# Side-chain swaps in a minibinder against a PTS EIIB domain

The target was a PTS EIIB type-4 domain-containing protein from candidate phyla bacteria, and the binder was a 67-residue helical miniprotein.

Target sequence: MFILRVDDRLIHGQVIAGWVRPLGIERLILSSDAIAPDEWLRKAYTLAVPDDISLAILTLDETIRSLGKGHPEKLMVVVESVADAKYLIDNGLGVEDLNLGCIGYREGRMEITPYIYLDADEMKLLVQIGRNGIKVEARALPNSPPVDVLAVIRSRQ

Starting binder: MSEQEKIEKTFERVINIAEYLRDIEEMKEQQIKILEILAKYQSKSTNEEKRKKANEVIEKSLKDLSQ

Folding the sequences together gives this model.
């Protein structure tokens, strides 16, 4: 099991309680060029994750290198943006699905779901990801019905 | 992004983590440690709204820990 998730808050209670624990995720990677080099943010996010969950905080390139040799059976990678997800995919991170968790409102973004807002550039990147055969889905919880994000984008063209 | 904008974004992230940790009883040691980081960024912040939010989180956290 390998989950690639976009969440603009990265790691928070819903991620741990709603996703990591119910699915039995063994390894959690926070992949961010903003977080990984910042000593204090690394400490803060390390504190946010229970001690019994294996956490790595890596740059995008470190993530690609770390996973280039294979990955654990139950892995979750969290990035803060669609652009970061696309970067990982373009550089060889093999996934069948992309999970959109939380992408908050910002001027110029259109509501896709109550928790997912996307601008035109983000929508274009997701369409490109979809053309590679990757399903782009939003789910409140692992067992929730998925929202097909690309279908929603198409319906508003 | 300016250096001050980066500080304010970092501060917001730390506020959110501190607030989330309040709801998790088995992580009290982490609750104490995150307040140190929060205070560090609060001293650098010029955003009144974020500073008020951080004060609320600190006050509630300290009250929780004293019980």
């Amino acid at each position: 099991m390998f989950i690639l998730r976009v969440d603009d808050r990265l790691i928070h209670g819903q991620v741990i309680a709603g996703w990591v624990r119910p699915l039995g995720i063994e390894r959690l990677i926070l992949s961010s060029d903003a977080i990984a080099p910042d000593e204090w943010l690394r400490k803060a996010y390390t504190l946010a994750v229970p001690d019994d969950i294996s956490l790595a905080i890596l740059t995008l390139d470190e993530t690609i290198r770390s996973l280039g040799k294979g990955h654990p059976e139950k892995l979750m990678v969290v990035v803060e943006s669609v652009a970061d997800a696309k970067y990982l995919i373009d550089n060889g991170l093999g996934v069948e699905d992309l999970n959109l968790g939380c992408i908050g409102y910002r001027e110029g973004r259109m509501e896709i779901t109550p928790y997912i807002y996307l601008d035109a550039d983000e929508m274009k990147l997701l369409v490109q990801i979809g053309r590679n055969g990757i399903k782009v889905e939003a789910r409140a919880l692992p067992n929730s019905p998925p929202v097909d994000v690309l279908a929603v984008i198409r319906s508003r063209q | 992004m300016s250096e001050q904008e980066k500080i304010e974004k970092t501060f917001e992230r730390v506020i959110n983590i501190a607030e989330y940790l309040r709801d998790i009883e088995e992580m009290k040691e982490q609750q104490i440690k995150i307040l140190e980081i929060l205070a560090k960024y609060q001293s650098k912040s010029t955003n009144e709204e974020k500073r008020k939010k951080a004060n609320e989180v600190i006050e509630k956290s300290l009250k929780d820990l004293s019980q």

The site centred on a helical stretch of the target bearing Trp40, Leu41, Lys43, Ala44, Tyr45, Leu47 and Ala48. Around it lay helical Gly13 and loop residues including Arg9, His12, Ile35, Pro50 and Glu80. The binder met this surface with its first two helices and the loop between them.

All structures and outcomes here were computed, and none was checked by experiment.

## Trial 1: Arg13→Met

Arg13→Met ranked far worse than the starting binder. From helix 1, the arginine had lain against the target's Ile35 and Leu41 and formed a salt bridge with Glu80. The variant could not be placed reliably on the target. Methionine offers a nonpolar chain but no charge, so the missing salt bridge was a likely cause.

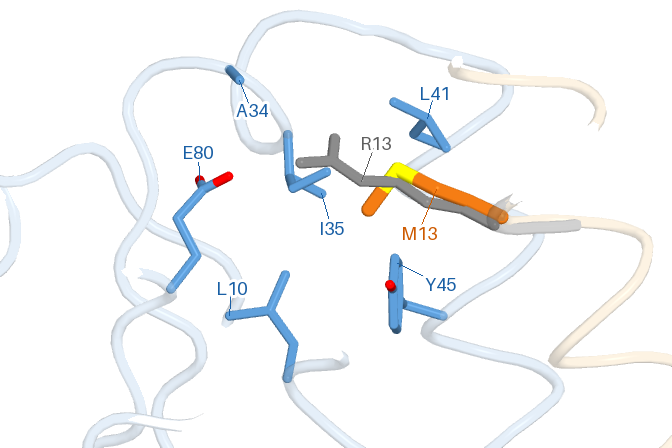
Arg13→Met near target Ile35, Leu41 and Glu80, with the old side chain gray, the new one orange and target residues blue. Only one of the repeated predictions is pictured each time, with dashes for its possible hydrogen bonds; some don't hold up in repeat predictions, and the text doesn't count them.

## Trial 2: Gln30→Met

Gln30→Met was predicted to weaken binding greatly. This helix 2 glutamine had rested on the target's Leu47, and with methionine no dependable binding arrangement emerged. A leucine neighbour might seem to invite a hydrophobic partner, but the position may have needed a polar amide.

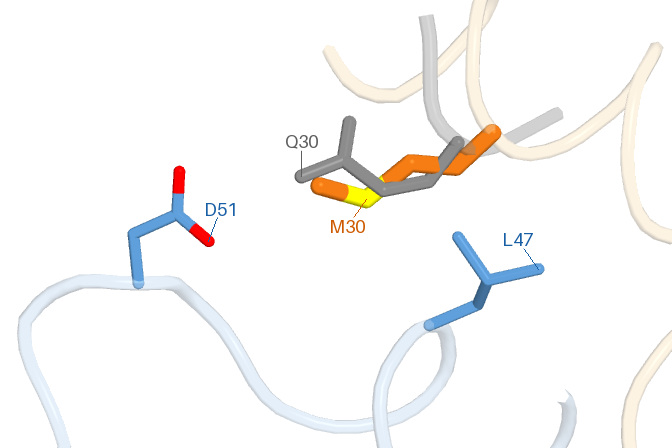
Gln30→Met beside target Leu47 and Asp51.

## Trial 3: Lys33→Trp

With Lys33→Trp, predicted binding was sharply reduced. The lysine, also in helix 2, had leaned on the target's Leu47, presumably through its flexible carbon chain. The variant's position on the target was uncertain, perhaps because a broad, rigid indole could not fit the same space.

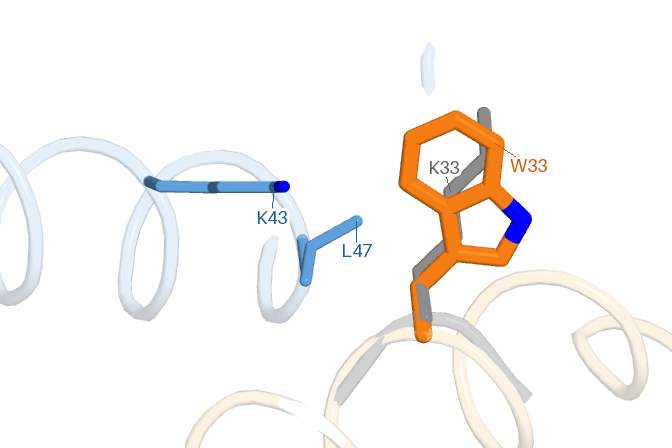
Lys33→Trp with target Lys43 and Leu47.

## Trial 4: Asn16→Thr

Asn16→Thr ranked worse. In helix 1, asparagine had only grazed the target's Arg9, and threonine grazed both Arg9 and His12. Binder Tyr20 picked up target Ile16 and binder Leu21 settled against Leu47, but binder Tyr41 lost Trp40. That distant loss may have outweighed the gains.

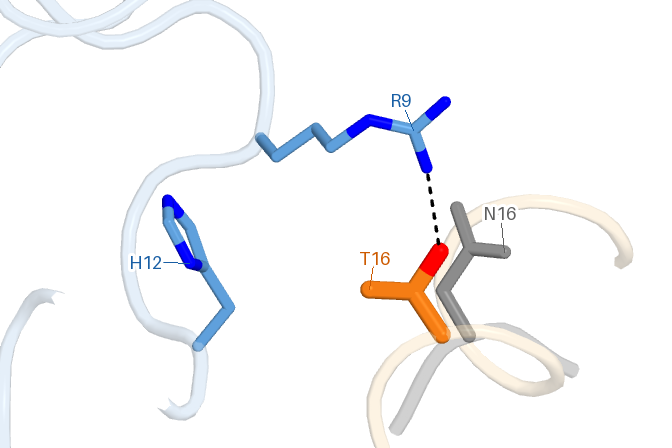
Asn16→Thr near target Arg9 and His12.

## Trial 5: Arg13→Trp

Arg13→Trp was expected to hurt badly, and it gave no trustworthy model of the complex. Tryptophan had ample nonpolar surface to offer the target's Ile35 and Leu41 but, like methionine, no charge for Glu80. Together the two swaps suggested that hydrophobic bulk could not replace arginine's reach and charge.

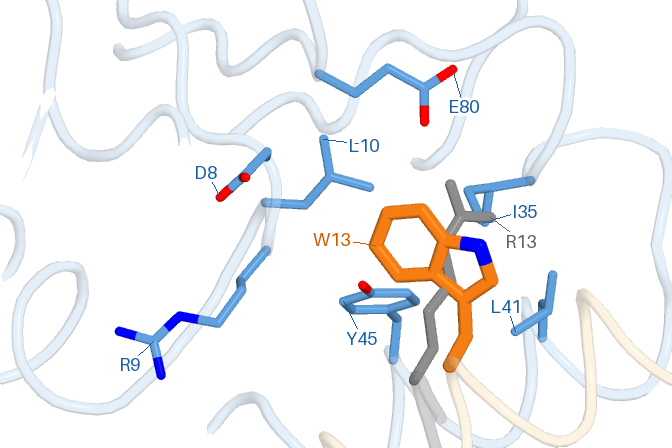
Arg13→Trp among target Ile35, Leu41, Tyr45 and Glu80.

## Trial 6: Leu21→Gln

The Leu21→Gln variant was predicted to bind far more weakly. The helix 1 leucine had made only glancing contact with the target's Leu47 and Ala48, yet the variant found no convincing placement. Such light contacts did not explain the result. Leucine may have supported the binder's own fold or sheltered the interface edge.

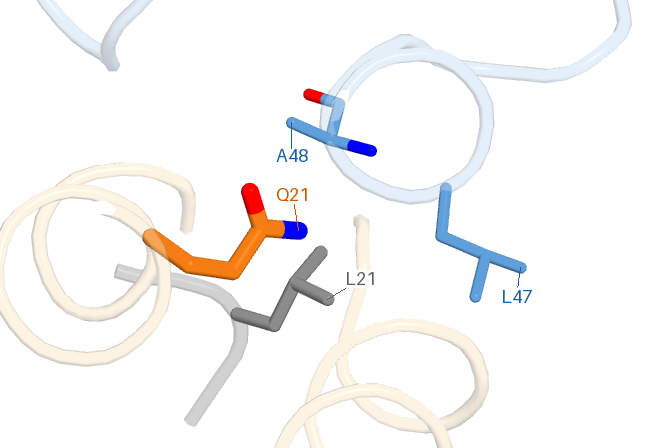
Leu21→Gln next to target Leu47 and Ala48.

## Trial 7: Lys9→Ala + Tyr20→Phe + Leu21→Val

Lys9→Ala + Tyr20→Phe + Leu21→Val ranked far worse. In helix 1, Lys9 had brushed the target's Glu80, and Leu21 had brushed Leu47 and Ala48. Tyr20 had sat against His12, Gly13 and Ala48, hydrogen-bonding to the Ala48 backbone. The swaps removed a charge, a hydroxyl and some bulk at once. The resulting complex was too uncertain to read, and no single swap could be blamed.

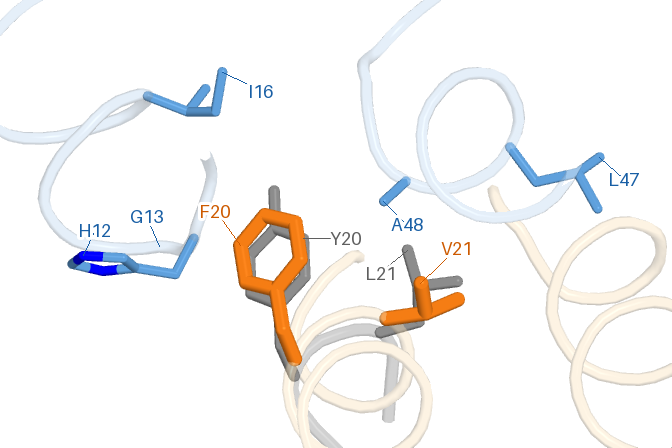
Tyr20→Phe + Leu21→Val with target His12, Gly13, Leu47 and Ala48.

## Trial 8: Gln30→Asn

Gln30→Asn was predicted to strengthen binding greatly, and it became the best design so far. Asparagine kept the contact with the target's Leu47 and added a hydrogen bond to that residue's backbone. Being one carbon shorter than glutamine, it probably held its amide at a better distance. Methionine, which lacks an amide, could not have offered this bond.

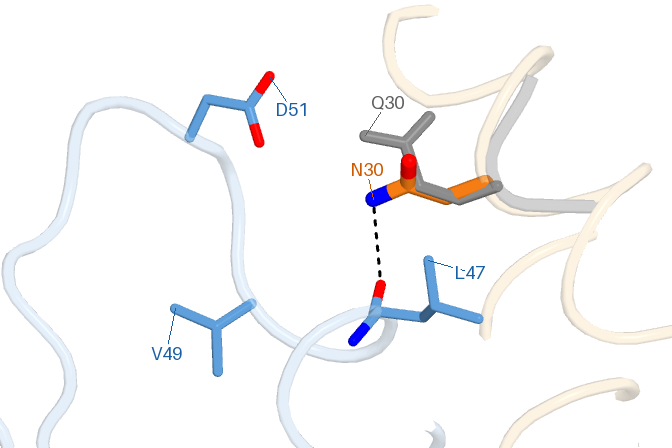
Gln30→Asn beside target Leu47, Val49 and Asp51.

## Trial 9: Glu26→Gln

Against the Asn30 design, Glu26→Gln ranked far worse. The loop glutamate had formed a salt bridge with the target's Arg21, whereas glutamine held no lasting target contact. Binder Arg13 gained a hydrogen bond to Tyr45, apparently too little to compensate. Since glutamate and glutamine are nearly the same shape, charge was probably what mattered.

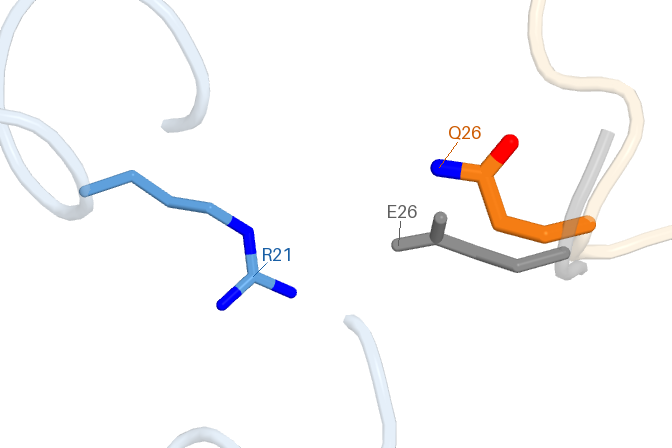
Glu26→Gln near target Arg21.

## Trial 10: Met27→Phe

Predicted binding was reduced by Met27→Phe. Both side chains reached from the binder's loop to the target's Ala48, Val49 and Pro50, but with phenylalanine, binder Ile17 lost touch with Ala48. The stiffer ring may have nudged helix 1 away where methionine could bend to fit.

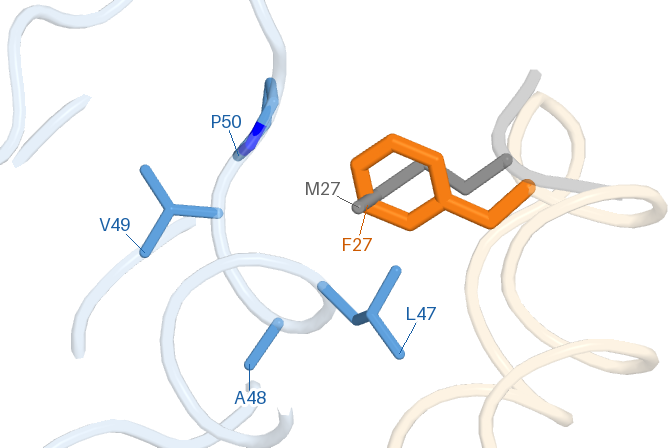
Met27→Phe against target Ala48, Val49 and Pro50.

## Trial 11: Tyr41→Ile

Tyr41→Ile was expected to hurt. Isoleucine still met the target's Trp40 from helix 2, but contacts shifted along helix 1. Binder Thr10 gained Trp40 and a hydrogen bond to Asp38, and binder Tyr20 gained Arg9. Meanwhile Tyr20 lost Gly13 and its bond to the Ala48 backbone, and binder Ile17 lost Ala48. An aromatic partner for Trp40 may have helped keep the binder aligned.

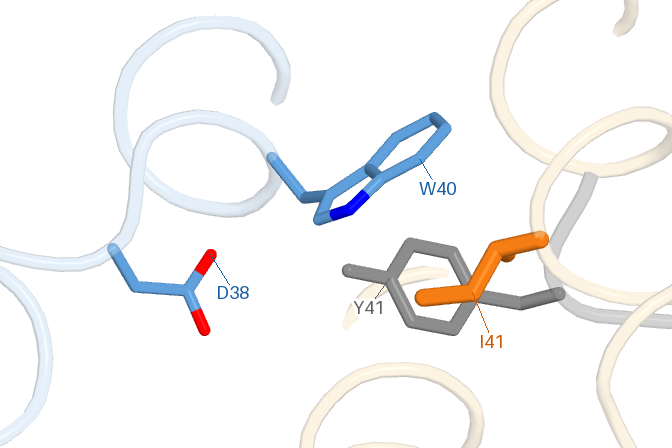
Tyr41→Ile with target Asp38 and Trp40.

## Trial 12: Leu21→Asp

Leu21→Asp was predicted to weaken binding severely, leaving no credible bound arrangement. A carboxylate would be a poor match for the nonpolar target residues Leu47 and Ala48, which leucine had skimmed. Neutral glutamine had also fared badly, so losing leucine's hydrophobic bulk was a likelier common cause than charge.

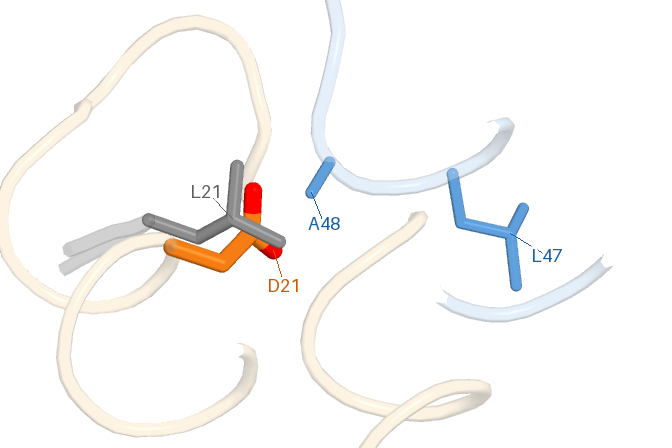
Leu21→Asp beside target Leu47 and Ala48.

## Trial 13: Ile37→Val

Ile37→Val ranked worse. From helix 2, isoleucine had covered the target's Trp40, Lys43 and Ala44, but valine, one carbon smaller, no longer reached Ala44. Binder Glu36 gained contact with Trp40 and a salt bridge to Lys43. Those additions seemed not to make up for looser packing over the small alanine.

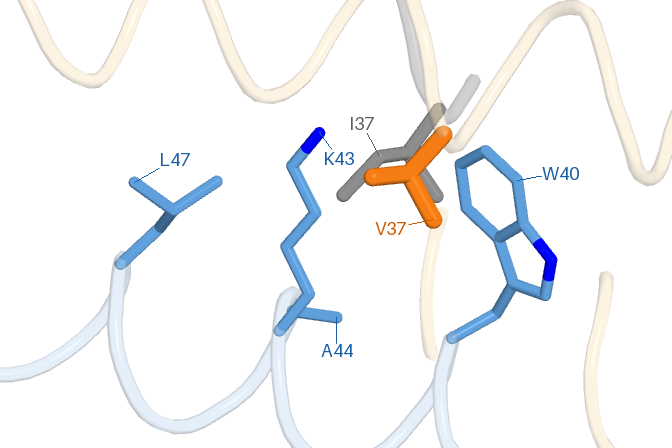
Ile37→Val facing target Trp40, Lys43, Ala44 and Leu47.

## Trial 14: Asn16→Lys

The Asn16→Lys variant was predicted to bind more weakly. Old and new side chains alike only skimmed the target's Arg9, so the contacts offered no explanation. Repulsion between positive charges was possible, but that could not account for neutral threonine also ranking worse.

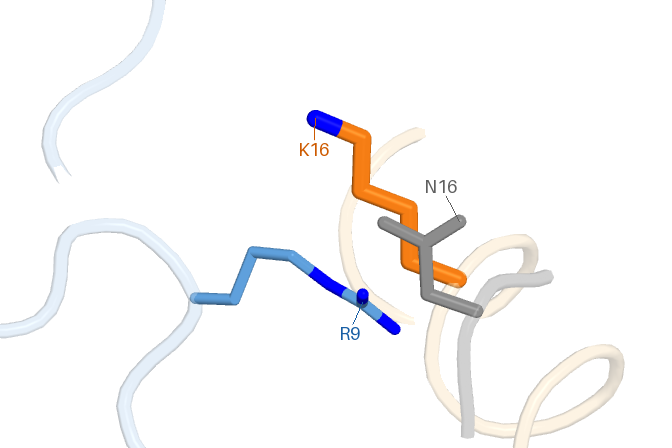
Asn16→Lys near target Arg9.

## Trial 15: Glu25→Pro

With Glu25→Pro, predicted binding was improved, and the swap joined Asn30 in the best design so far. Neither residue made a persistent contact with the target, so any benefit was presumably indirect. Proline restricts the backbone and may have steadied the loop between the two helices.

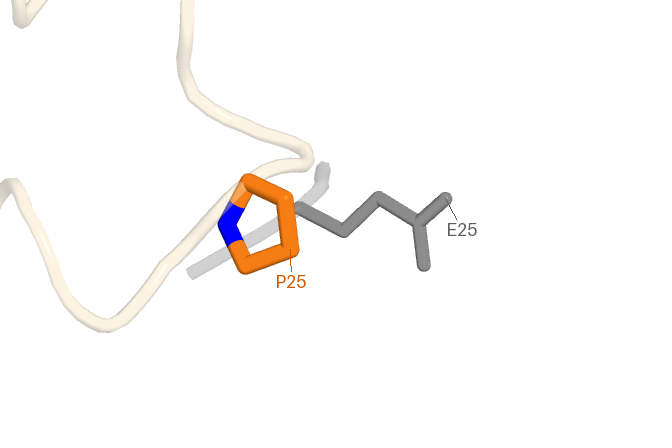
Glu25→Pro, with no target residue close enough to be drawn.

## Trial 16: Thr10→Gly

Thr10→Gly ranked better and was carried forward. Threonine had rested on the target's Leu41, which glycine hardly reached. However, binder Tyr41 now met that leucine, and binder Arg13 gained packing against Tyr45. Glycine usually destabilizes a helix, but here removing a side chain from helix 1 may have let larger residues settle closer.

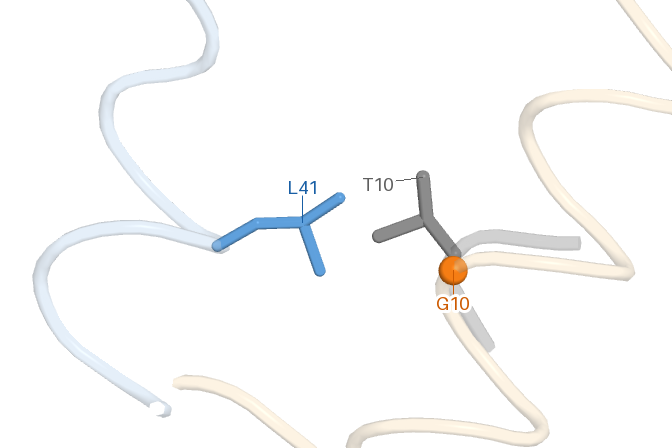
Thr10→Gly beside target Leu41.

## Trial 17: Tyr20→Asp + Ile24→Arg + Ile34→Val

Tyr20→Asp + Ile24→Arg + Ile34→Val was expected to help, and all three were kept. Asp20 retained contact with the target's His12 and hydrogen-bonded to the Gly13 backbone. In the loop, where Ile24 had made no stable contact, Arg24 took over two of tyrosine's roles by lying against Gly13 and bonding to the Ala48 backbone.

In helix 2, Val34 kept target Leu47 but gave up Ala44. Binder Met27 gained Val49, while binder Ile17 lost Ala48. The extra backbone bonding may have helped, though the swaps were never tried separately.

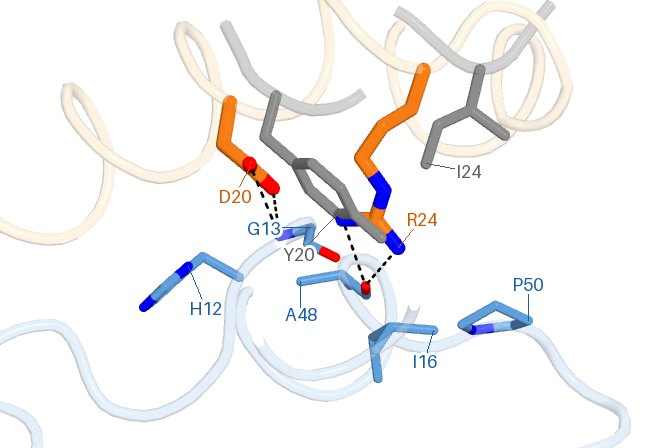
Tyr20→Asp + Ile24→Arg with target His12, Gly13, Ile16, Ala48 and Pro50.

## The overall best design

The best design carried Thr10→Gly + Tyr20→Asp + Ile24→Arg + Glu25→Pro + Gln30→Asn + Ile34→Val. It ranked far better than the start, and its interface was predicted with confidence.

Final binder: MSEQEKIEKGFERVINIAEDLRDRPEMKENQIKVLEILAKYQSKSTNEEKRKKANEVIEKSLKDLSQ

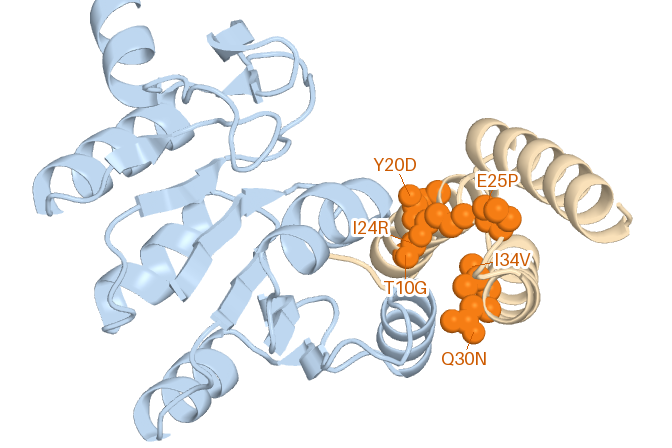
The whole final complex, with the target pale blue, the binder pale orange and side chains that differ from the start as orange spheres.

## What this target wants from a binder

The predictions favored polar groups placed to meet the target's backbone. The clearest case was the short amide of binder Asn30 at Leu47. Binder Asp20 and Arg24 did likewise at Gly13 and Ala48, though their support came only from a combined trial. The predictions also favored keeping binder Arg13 opposite Glu80, and Glu26 as an acid, although its bridge to Arg21 was not among the final contacts.

For packing, the models preferred binder Ile37 over the target's Ala44, aromatic Tyr41 against Trp40, and flexible Met27 and Lys33 at Pro50 and Leu47 respectively. Binder Ile17 also covered Ala44 and Tyr45, but was never varied. At the margins, the preferred binder residues were glycine at 10, asparagine at 16, leucine at 21 and proline at 25.

The predictions argued against neutralizing binder positions 13 or 26, putting large rings at 27 or 33, or trimming 37 or 41. They also disfavored methionine at 30 and polar residues at 21, even though leucine there hardly reached the target.